User: A phenylalanine on one strand of an archaeal lipoate--protein ligase faces a cluster of greasy side chains on this nanobody. How do the two proteins meet?

Target: MKKEVTTKKAGGKLLRVKVDYTGDTINNVVLGGDFFMHPEEKIEELENSLKNTKVADVKKRVYEVVDGVVLYGVDADTIVESVLEAAK

Starting nanobody: QVQLQESGGGLVQAGGSLRLSCAASERTDSIYLFGWFRQGPGKEREFAAAIYWSDGITYYADSVKGRFTISRDNDKNTVYLQMNSLKPDDTAVYYCAAFVLVLDPDSGLHRRKAYWGQGTQVTVSS

Computed backbone of the complex, before any changes:
Amino acid sequence: MKKEVTTKKAGGKLLRVKVDYTGDTINNVVLGGDFFMHPEEKIEELENSLKNTKVADVKKRVYEVVDGVVLYGVDADTIVESVLEAAK
Amino acid sequence: QVQLQESGGGLVQAGGSLRLSCAASERTDSIYLFGWFRQGPGKEREFAAAIYWSDGITYYADSVKGRFTISRDNDKNTVYLQMNSLKPDDTAVYYCAAFVLVLDPDSGLHRRKAYWGQGTQVTVSS
């Protein structure tokens, strides 16, 4: 299954999430939008950490990657919620 | 293709001020964010300040908050970094970056792409 979710919280920036999933397993995730994340490689690291990952593990993996990351316009909870919504 | 040119670096005594400029080679509506980053000797490049182009919202690293101010001049496609109360720890090469959204045909999403300037040296002596 492939689904896309678009999220923009009040006062925030746009987050687009595209998920390819089978049952409760996430095969691949792509993040887009005009939020800010630094270092730049952390966007790819986040996407890679979610490959072949159970839906139940998404929150843990997102929090582990974004720990210590400069993140503006979107927060970790919004990323988690958007990925889980796209995997429904 | 966006080309960025920084200027305004130099040698300054602690407590002093400098103003950096970053000029974009051409105007493009796809640039949504400009940022200033810095890399000290033997360190990783770190975020200092950013400004969203359309709404002017700014963000600062804690290490520079209250001392540095990012600003823009839409007419000149230029962003500035006013650096006040400079400390020796601010010594670094300062890079300007411009961020655009580019359609990624493989994913079908607009993804961030960064363009970087060549850097300008700021040296703060004690």

Expert: That is the target's Phe36, numbering each chain sequentially rather than by an antibody scheme. The binder's Leu33, Phe37, Phe47 and Phe99 surround it. CDR2 reaches the target's Lys13 and Tyr72, while CDR3 extends to its Val30, Glu40 and Glu47. All structures and shifts in binding here are predictions, not measurements.

User: For the first round, classify the predicted effect of L109S with R112N on binding as increased, decreased or unchanged.

Expert: Decreased, by prediction. In CDR3, Leu109 lies against the target's Glu4, Arg16, Lys18 and Val30, a patch serine hardly reaches. Asn112 trades arginine's contacts with target Met37 and Glu40 for Gly33 and Ile43. Lost leucine packing is a plausible cause, though either change could contribute. The starting design remains the baseline.

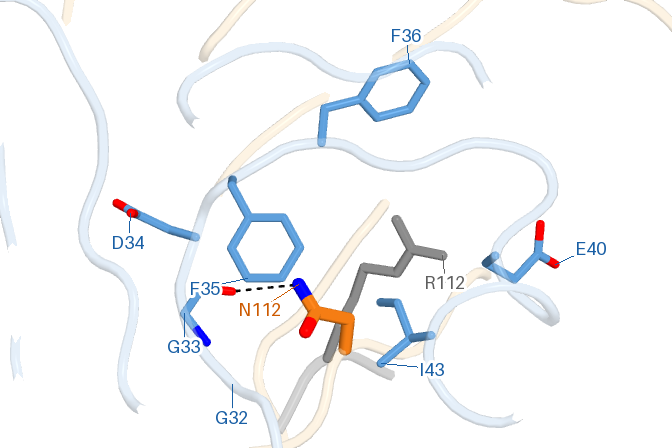
R112N near target Gly33, Glu40 and Ile43, with the old side chain gray, the new one orange and target residues blue. Throughout, dashed lines are the polar contacts of just the one model drawn; the text goes by what most predictions agree on, which may be fewer bonds.

User: State how Y32N with Y59K alters the interaction.

Expert: The predicted interaction is greatly diminished. Tyr32 in CDR1 rests on the target's Asp34, and Tyr59 in CDR2 on its Tyr72. Both replacements only graze the target. Neighbouring binder residues pick up those partners, but apparently cannot make up for two broad rings.

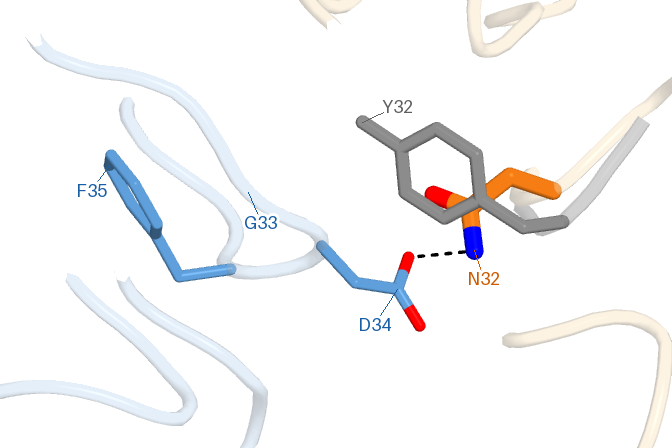
Y32N beside target Gly33, Asp34 and Phe35.

User: Would Y52G with D55L be expected to bind less well than the baseline?

Expert: Yes, much weaker binding is predicted. In CDR2, Tyr52 leans on the target's Lys13 and hydrogen-bonds to the backbone of its Asp34 and Phe36, while Asp55 forms a salt bridge with that lysine. The changes remove the ring, hydroxyl and charge involved. The variant has no reliable placement, so its contacts are unknown.

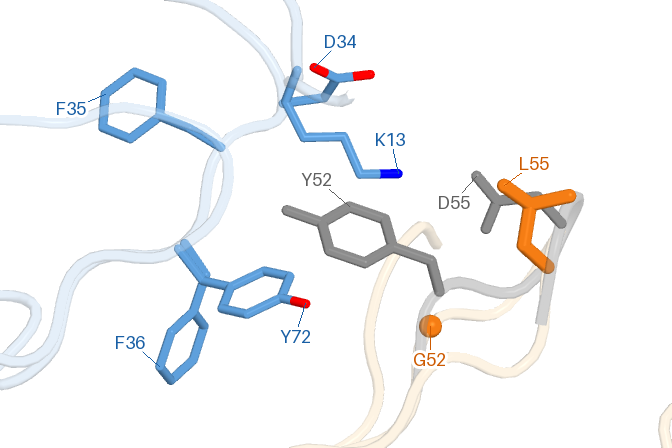
Y52G and D55L with target Lys13, Asp34 and Phe36.

User: Would Y59I with F99I hurt how this binder sticks?

Expert: Yes, it's predicted to hurt. Ile59 keeps the target's Tyr72 and also reaches its Phe36, but Ile99 in CDR3 loses the steady contact phenylalanine makes with Phe36. A short, branched side chain may leave that side of the ring poorly covered.

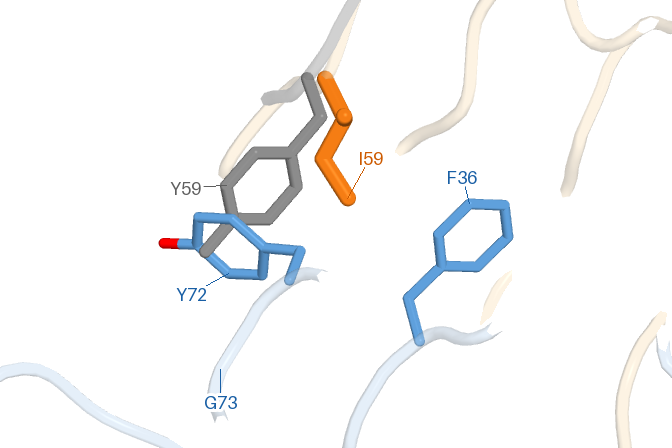
Y59I beside target Phe36 and Tyr72.

User: Is computed binding increased, decreased or unchanged by Y52S with L109F?

Expert: Predicted binding is decreased. Ser52 hydrogen-bonds to the target's Lys13 but loses tyrosine's bonds to the target backbone, probably for lack of reach. Phe109 keeps leucine's partners and adds target Val17, so wider contact there does not rescue the pair.

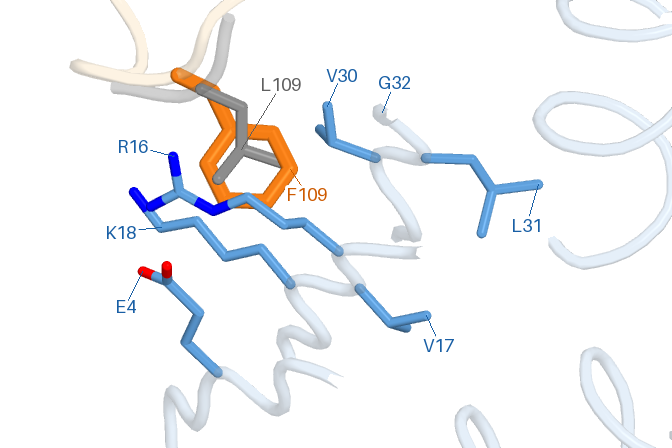
L109F against target Arg16, Val17, Lys18 and Val30.

User: How does Y52L with F99L alter the interaction?

Expert: It is sharply diminished in the prediction, and no trustworthy bound arrangement emerges. Leucine cannot supply the hydroxyl that Tyr52 offers the target backbone, and at binder position 99 it replaces a ring facing the target's Phe36. Being hydrophobic seems insufficient at one or both positions.

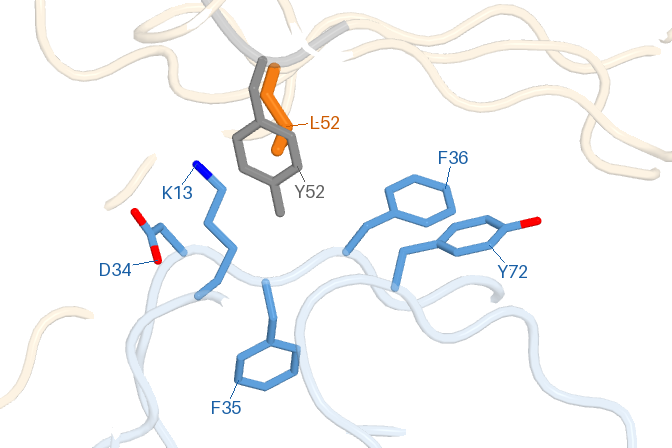
Y52L with target Lys13, Asp34 and Phe36.

User: Is weaker binding expected from Y52N with L109N?

Expert: Yes, far weaker binding is predicted. The complex is too uncertain to read new contacts from. Asparagine is probably too short to span the target's Lys13 and backbone as Tyr52 does, and too polar to replace Leu109 against the target's Val30.

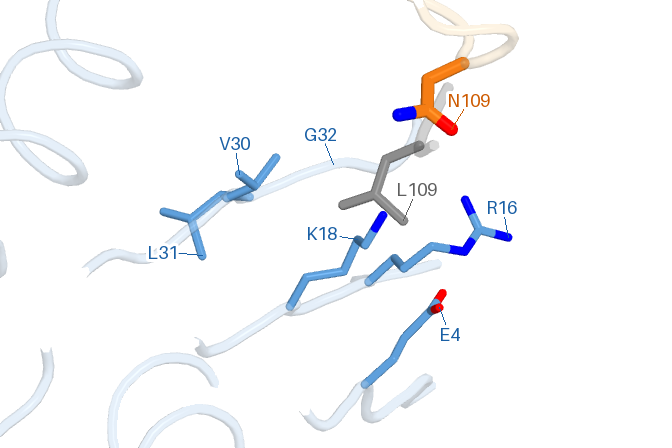
L109N with target Glu4, Arg16, Lys18 and Val30.

User: Would Y32K with I57Q hurt?

Expert: Yes, it's expected to hurt. Lys32 finds no lasting partner, whereas tyrosine sits against the target's Asp34, so an opposite charge nearby does not guarantee a salt bridge. Binder position 57 only brushes the target's Lys13 before and after, making the missing ring the likelier cause.

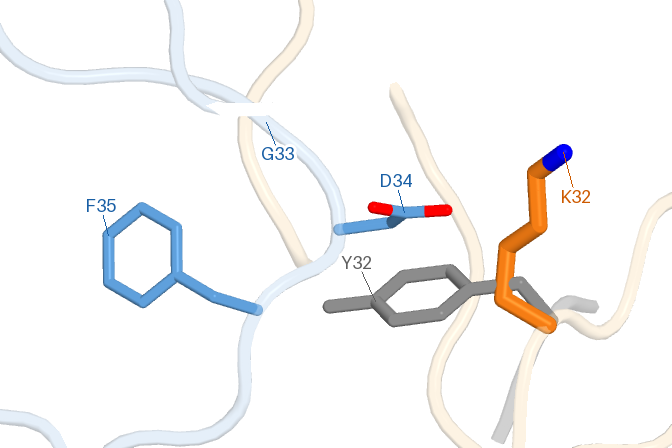
Y32K near target Gly33, Asp34 and Phe35.

User: Classify the effect of Y59V with F99L.

Expert: Computed binding is decreased. Val59 still meets the target's Tyr72, and Leu99 its Phe36. Elsewhere, the binder's Tyr52 and Ile57 replace its Phe47 against Tyr72, and its Leu109 leaves the target's Lys18. These contacts give no clear explanation, though smaller aliphatic side chains may cover the target's rings less fully.

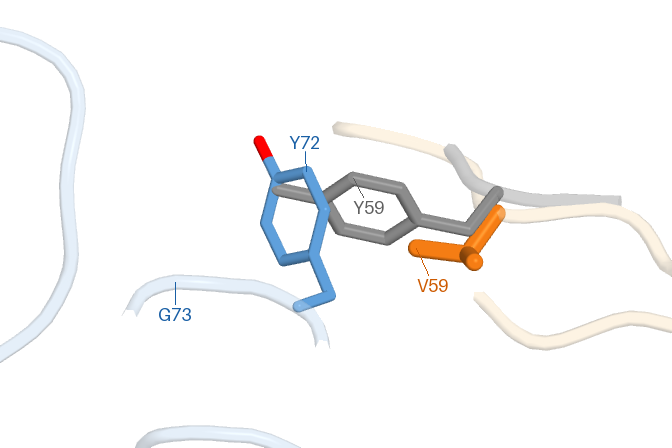
Y59V beside target Tyr72 and Gly73.

User: State how F99Y with H110G alters the interaction.

Expert: The predicted interaction is enhanced, and this becomes the baseline. Tyr99 keeps a ring against the target's Phe36. Further along CDR3, His110 only skims the target's Gly32 and Gly33, whereas Gly110 makes a backbone-to-backbone hydrogen bond with Gly33. Glycine's small size and flexibility may let the chains approach, although the gain cannot be assigned to either change alone.

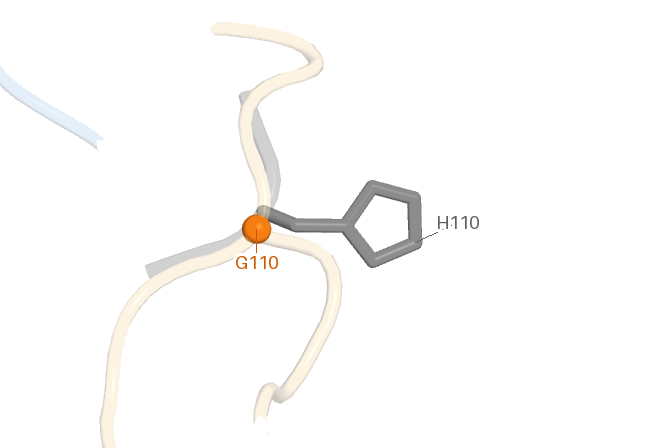
H110G, with no target residue near enough to be drawn.

User: Would R111K with R112M be expected to bind less well than this new baseline?

Expert: No, better binding is predicted, and both changes carry forward. Lys111 preserves arginine's salt bridge to the target's Glu47 and its hydrogen bond to the target's Leu31 backbone. Met112 gives up target Met37 and Glu40 to lie against Asp34, while the backbone of binder Ala114 now bonds to Glu40. The loop may settle more comfortably while keeping its charge pair.

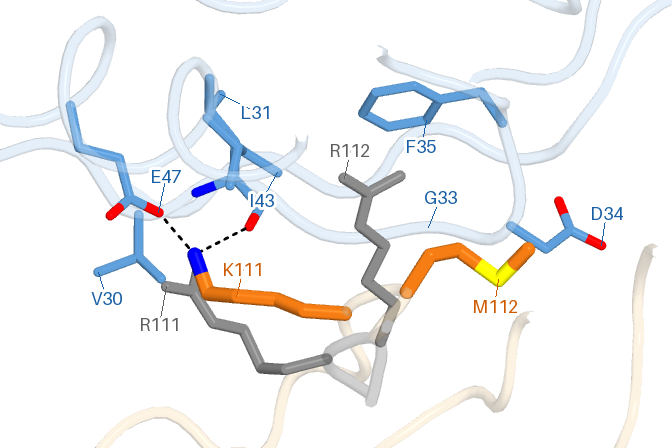
R111K and R112M with target Leu31, Asp34 and Glu47.

User: Would Y59N with L109F hurt how it sticks?

Expert: Yes, it's predicted to hurt. Asn59 still touches the target's Tyr72, but without a ring. Phe109 adds target Glu4 and Val17, yet the binder's Ser107 and Lys111 lose their hydrogen bonds to target Lys18 and Leu31. The extra bulk may displace the surrounding loop.

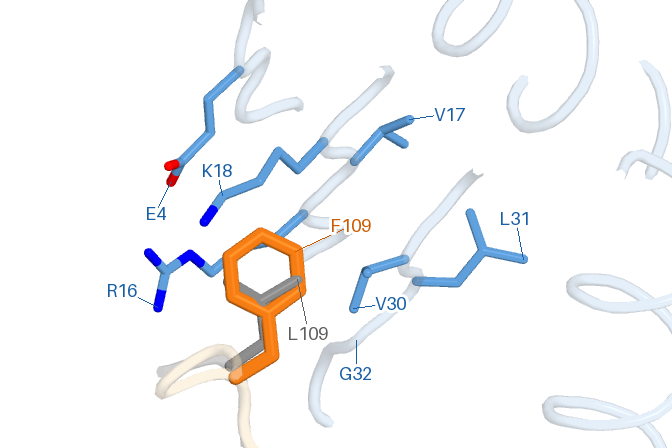
L109F with target Glu4, Val17, Lys18 and Leu31.

User: Does Y32F with Y99L leave modelled binding increased, decreased or unchanged?

Expert: Greatly decreased, by prediction. Phe32 retains the target's Asp34 and Leu99 its Phe36, while the bond from binder Ala114 to target Glu40 disappears. The contacts hardly explain so large a drop, though it fits the earlier setbacks when binder position 99 loses its ring.

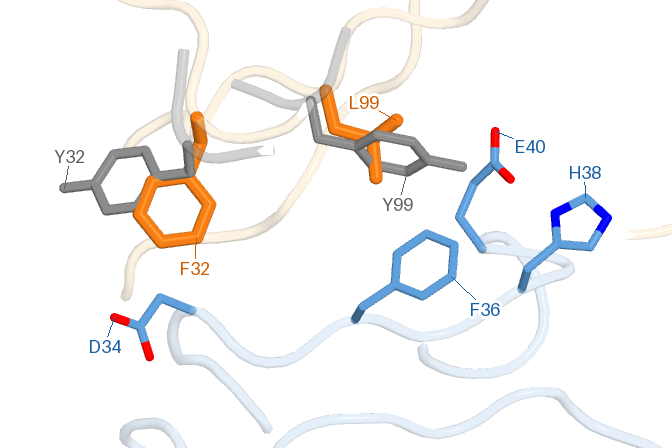
Y99L and Y32F with target Asp34, Phe36 and Glu40.

User: How does Y59L with Y99D alter the interaction?

Expert: The modelled interaction is severely diminished, with no dependable placement of the binder. The rings facing the target's Tyr72 and Phe36 both go. Aspartate would also bring a charge into the hydrophobic cluster around Phe36, where shedding its water is probably costly.

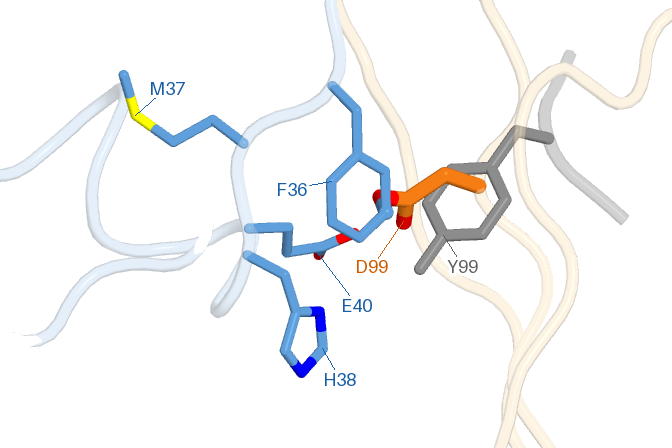
Y99D with target Phe36, His38 and Glu40.

User: Is Y52D with L101R predicted to bind less well?

Expert: Yes, much weaker binding is expected. In the baseline, Tyr52 bonds to the backbone of the target's Asp34, and Leu101 in CDR3 rests against that same residue. The new charges might seem to complement target Lys13 and Asp34, but no credible complex emerges to support either pairing.

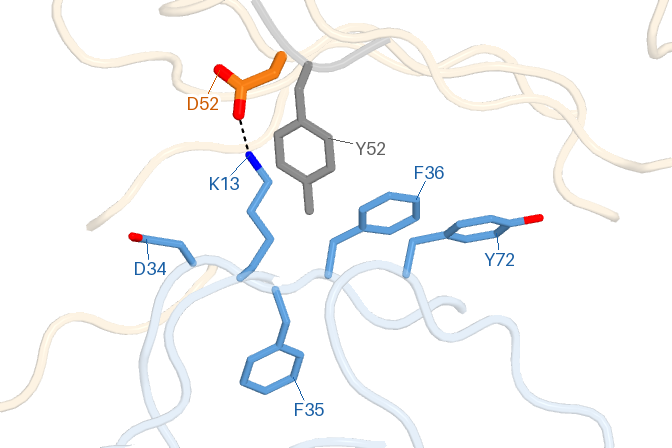
Y52D with target Lys13, Asp34 and Phe36.

User: Would L101W with K111L hurt?

Expert: Yes, it's predicted to hurt badly. Trp101 shifts from the target's Asp34 to its Leu31, Gly32 and Gly33, bonding to the Gly33 backbone. Leu111 loses both the salt bridge to target Glu47 and the bond to the Leu31 backbone, and binder Leu109 loses some packing. The missing charge, crowding by tryptophan, or both could be responsible.

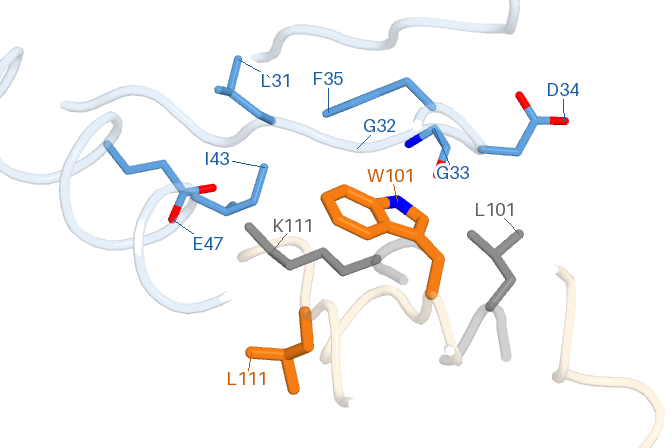
L101W and K111L with target Leu31, Gly33, Asp34 and Glu47.

User: Classify the effect of Y59F with A114V.

Expert: Predicted binding is increased, making this the baseline. Phe59 keeps the target's Tyr72 and gains its Phe36, while the binder's Tyr52 and Ile57 take over from its Phe47 against Tyr72. In CDR3, Val114 presses against target Glu40 in place of alanine's backbone hydrogen bond. A ring without a hydroxyl may suit the hydrophobic cluster better, but valine could share the credit.

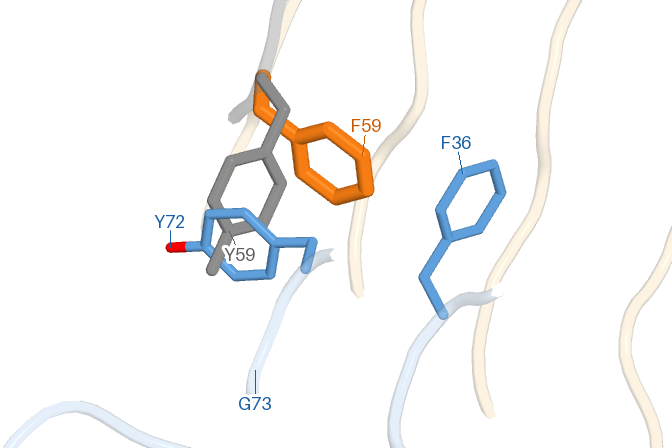
Y59F beside target Phe36 and Tyr72.

User: State how Y52M with L101Y alters the interaction.

Expert: It is predicted to be greatly diminished. Met52 still lies against the target's Lys13 and Tyr72 but loses tyrosine's hydrogen bonds to the target backbone, and the salt bridge from binder Asp55 to Lys13 goes too. Tyr101 touches target Gly33 and Asp34 just as leucine does, which points toward the lost polar bonds as the cause.

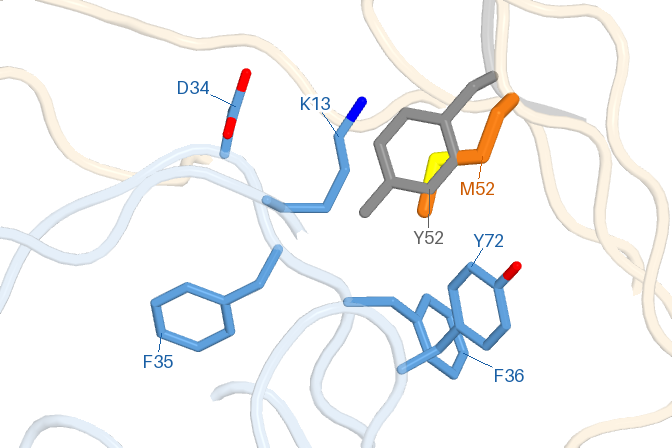
Y52M with target Lys13, Asp34, Phe36 and Tyr72.

User: Which design comes out best overall?

Expert: The one carrying Y59F, F99Y, H110G, R111K, R112M and A114V. It is predicted to bind far better than the start, and its interface is modelled with confidence.

Final nanobody: QVQLQESGGGLVQAGGSLRLSCAASERTDSIYLFGWFRQGPGKEREFAAAIYWSDGITFYADSVKGRFTISRDNDKNTVYLQMNSLKPDDTAVYYCAAYVLVLDPDSGLGKMKVYWGQGTQVTVSS

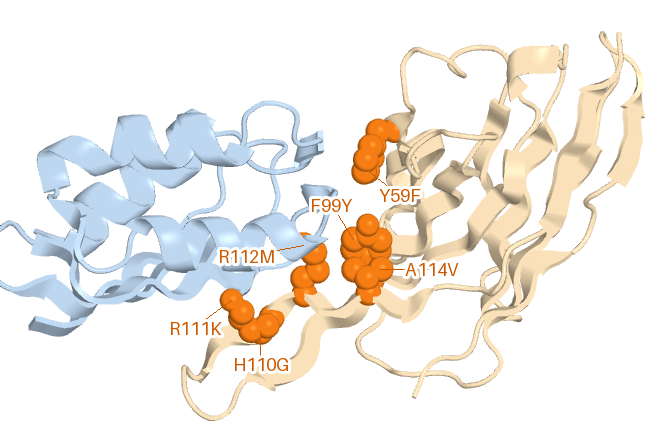
The whole final complex, with the target pale blue, the binder pale orange and side chains that differ from the start as orange spheres.

User: What does this target want from a binder?

Expert: The predictions favor a hydrophobic enclosure for the target's Phe36, with rings at binder positions 59 and 99 joining Leu33, Phe37, Phe47 and Met112. Phe59 also covers the target's Tyr72, and the binder's Tyr32 and Leu101 cover target Asp34.

They also favor hydrogen bonds to the target's exposed backbone, from a tyrosine at binder position 52 and a glycine at 110. Around these, binder Asp55 pairs with target Lys13, binder Lys111 pairs with target Glu47, and a medium-sized hydrophobic residue, Leu109, sits on the target's Arg16, Lys18 and Val30.

Every round pairs two changes, so individual preferences remain inferences. With that caution, the predictions argue against replacing the binder's Tyr52 or Tyr32, removing the rings at 59 and 99, shrinking or enlarging Leu109, putting bulkier residues at 101, or giving up the positive charge at 111.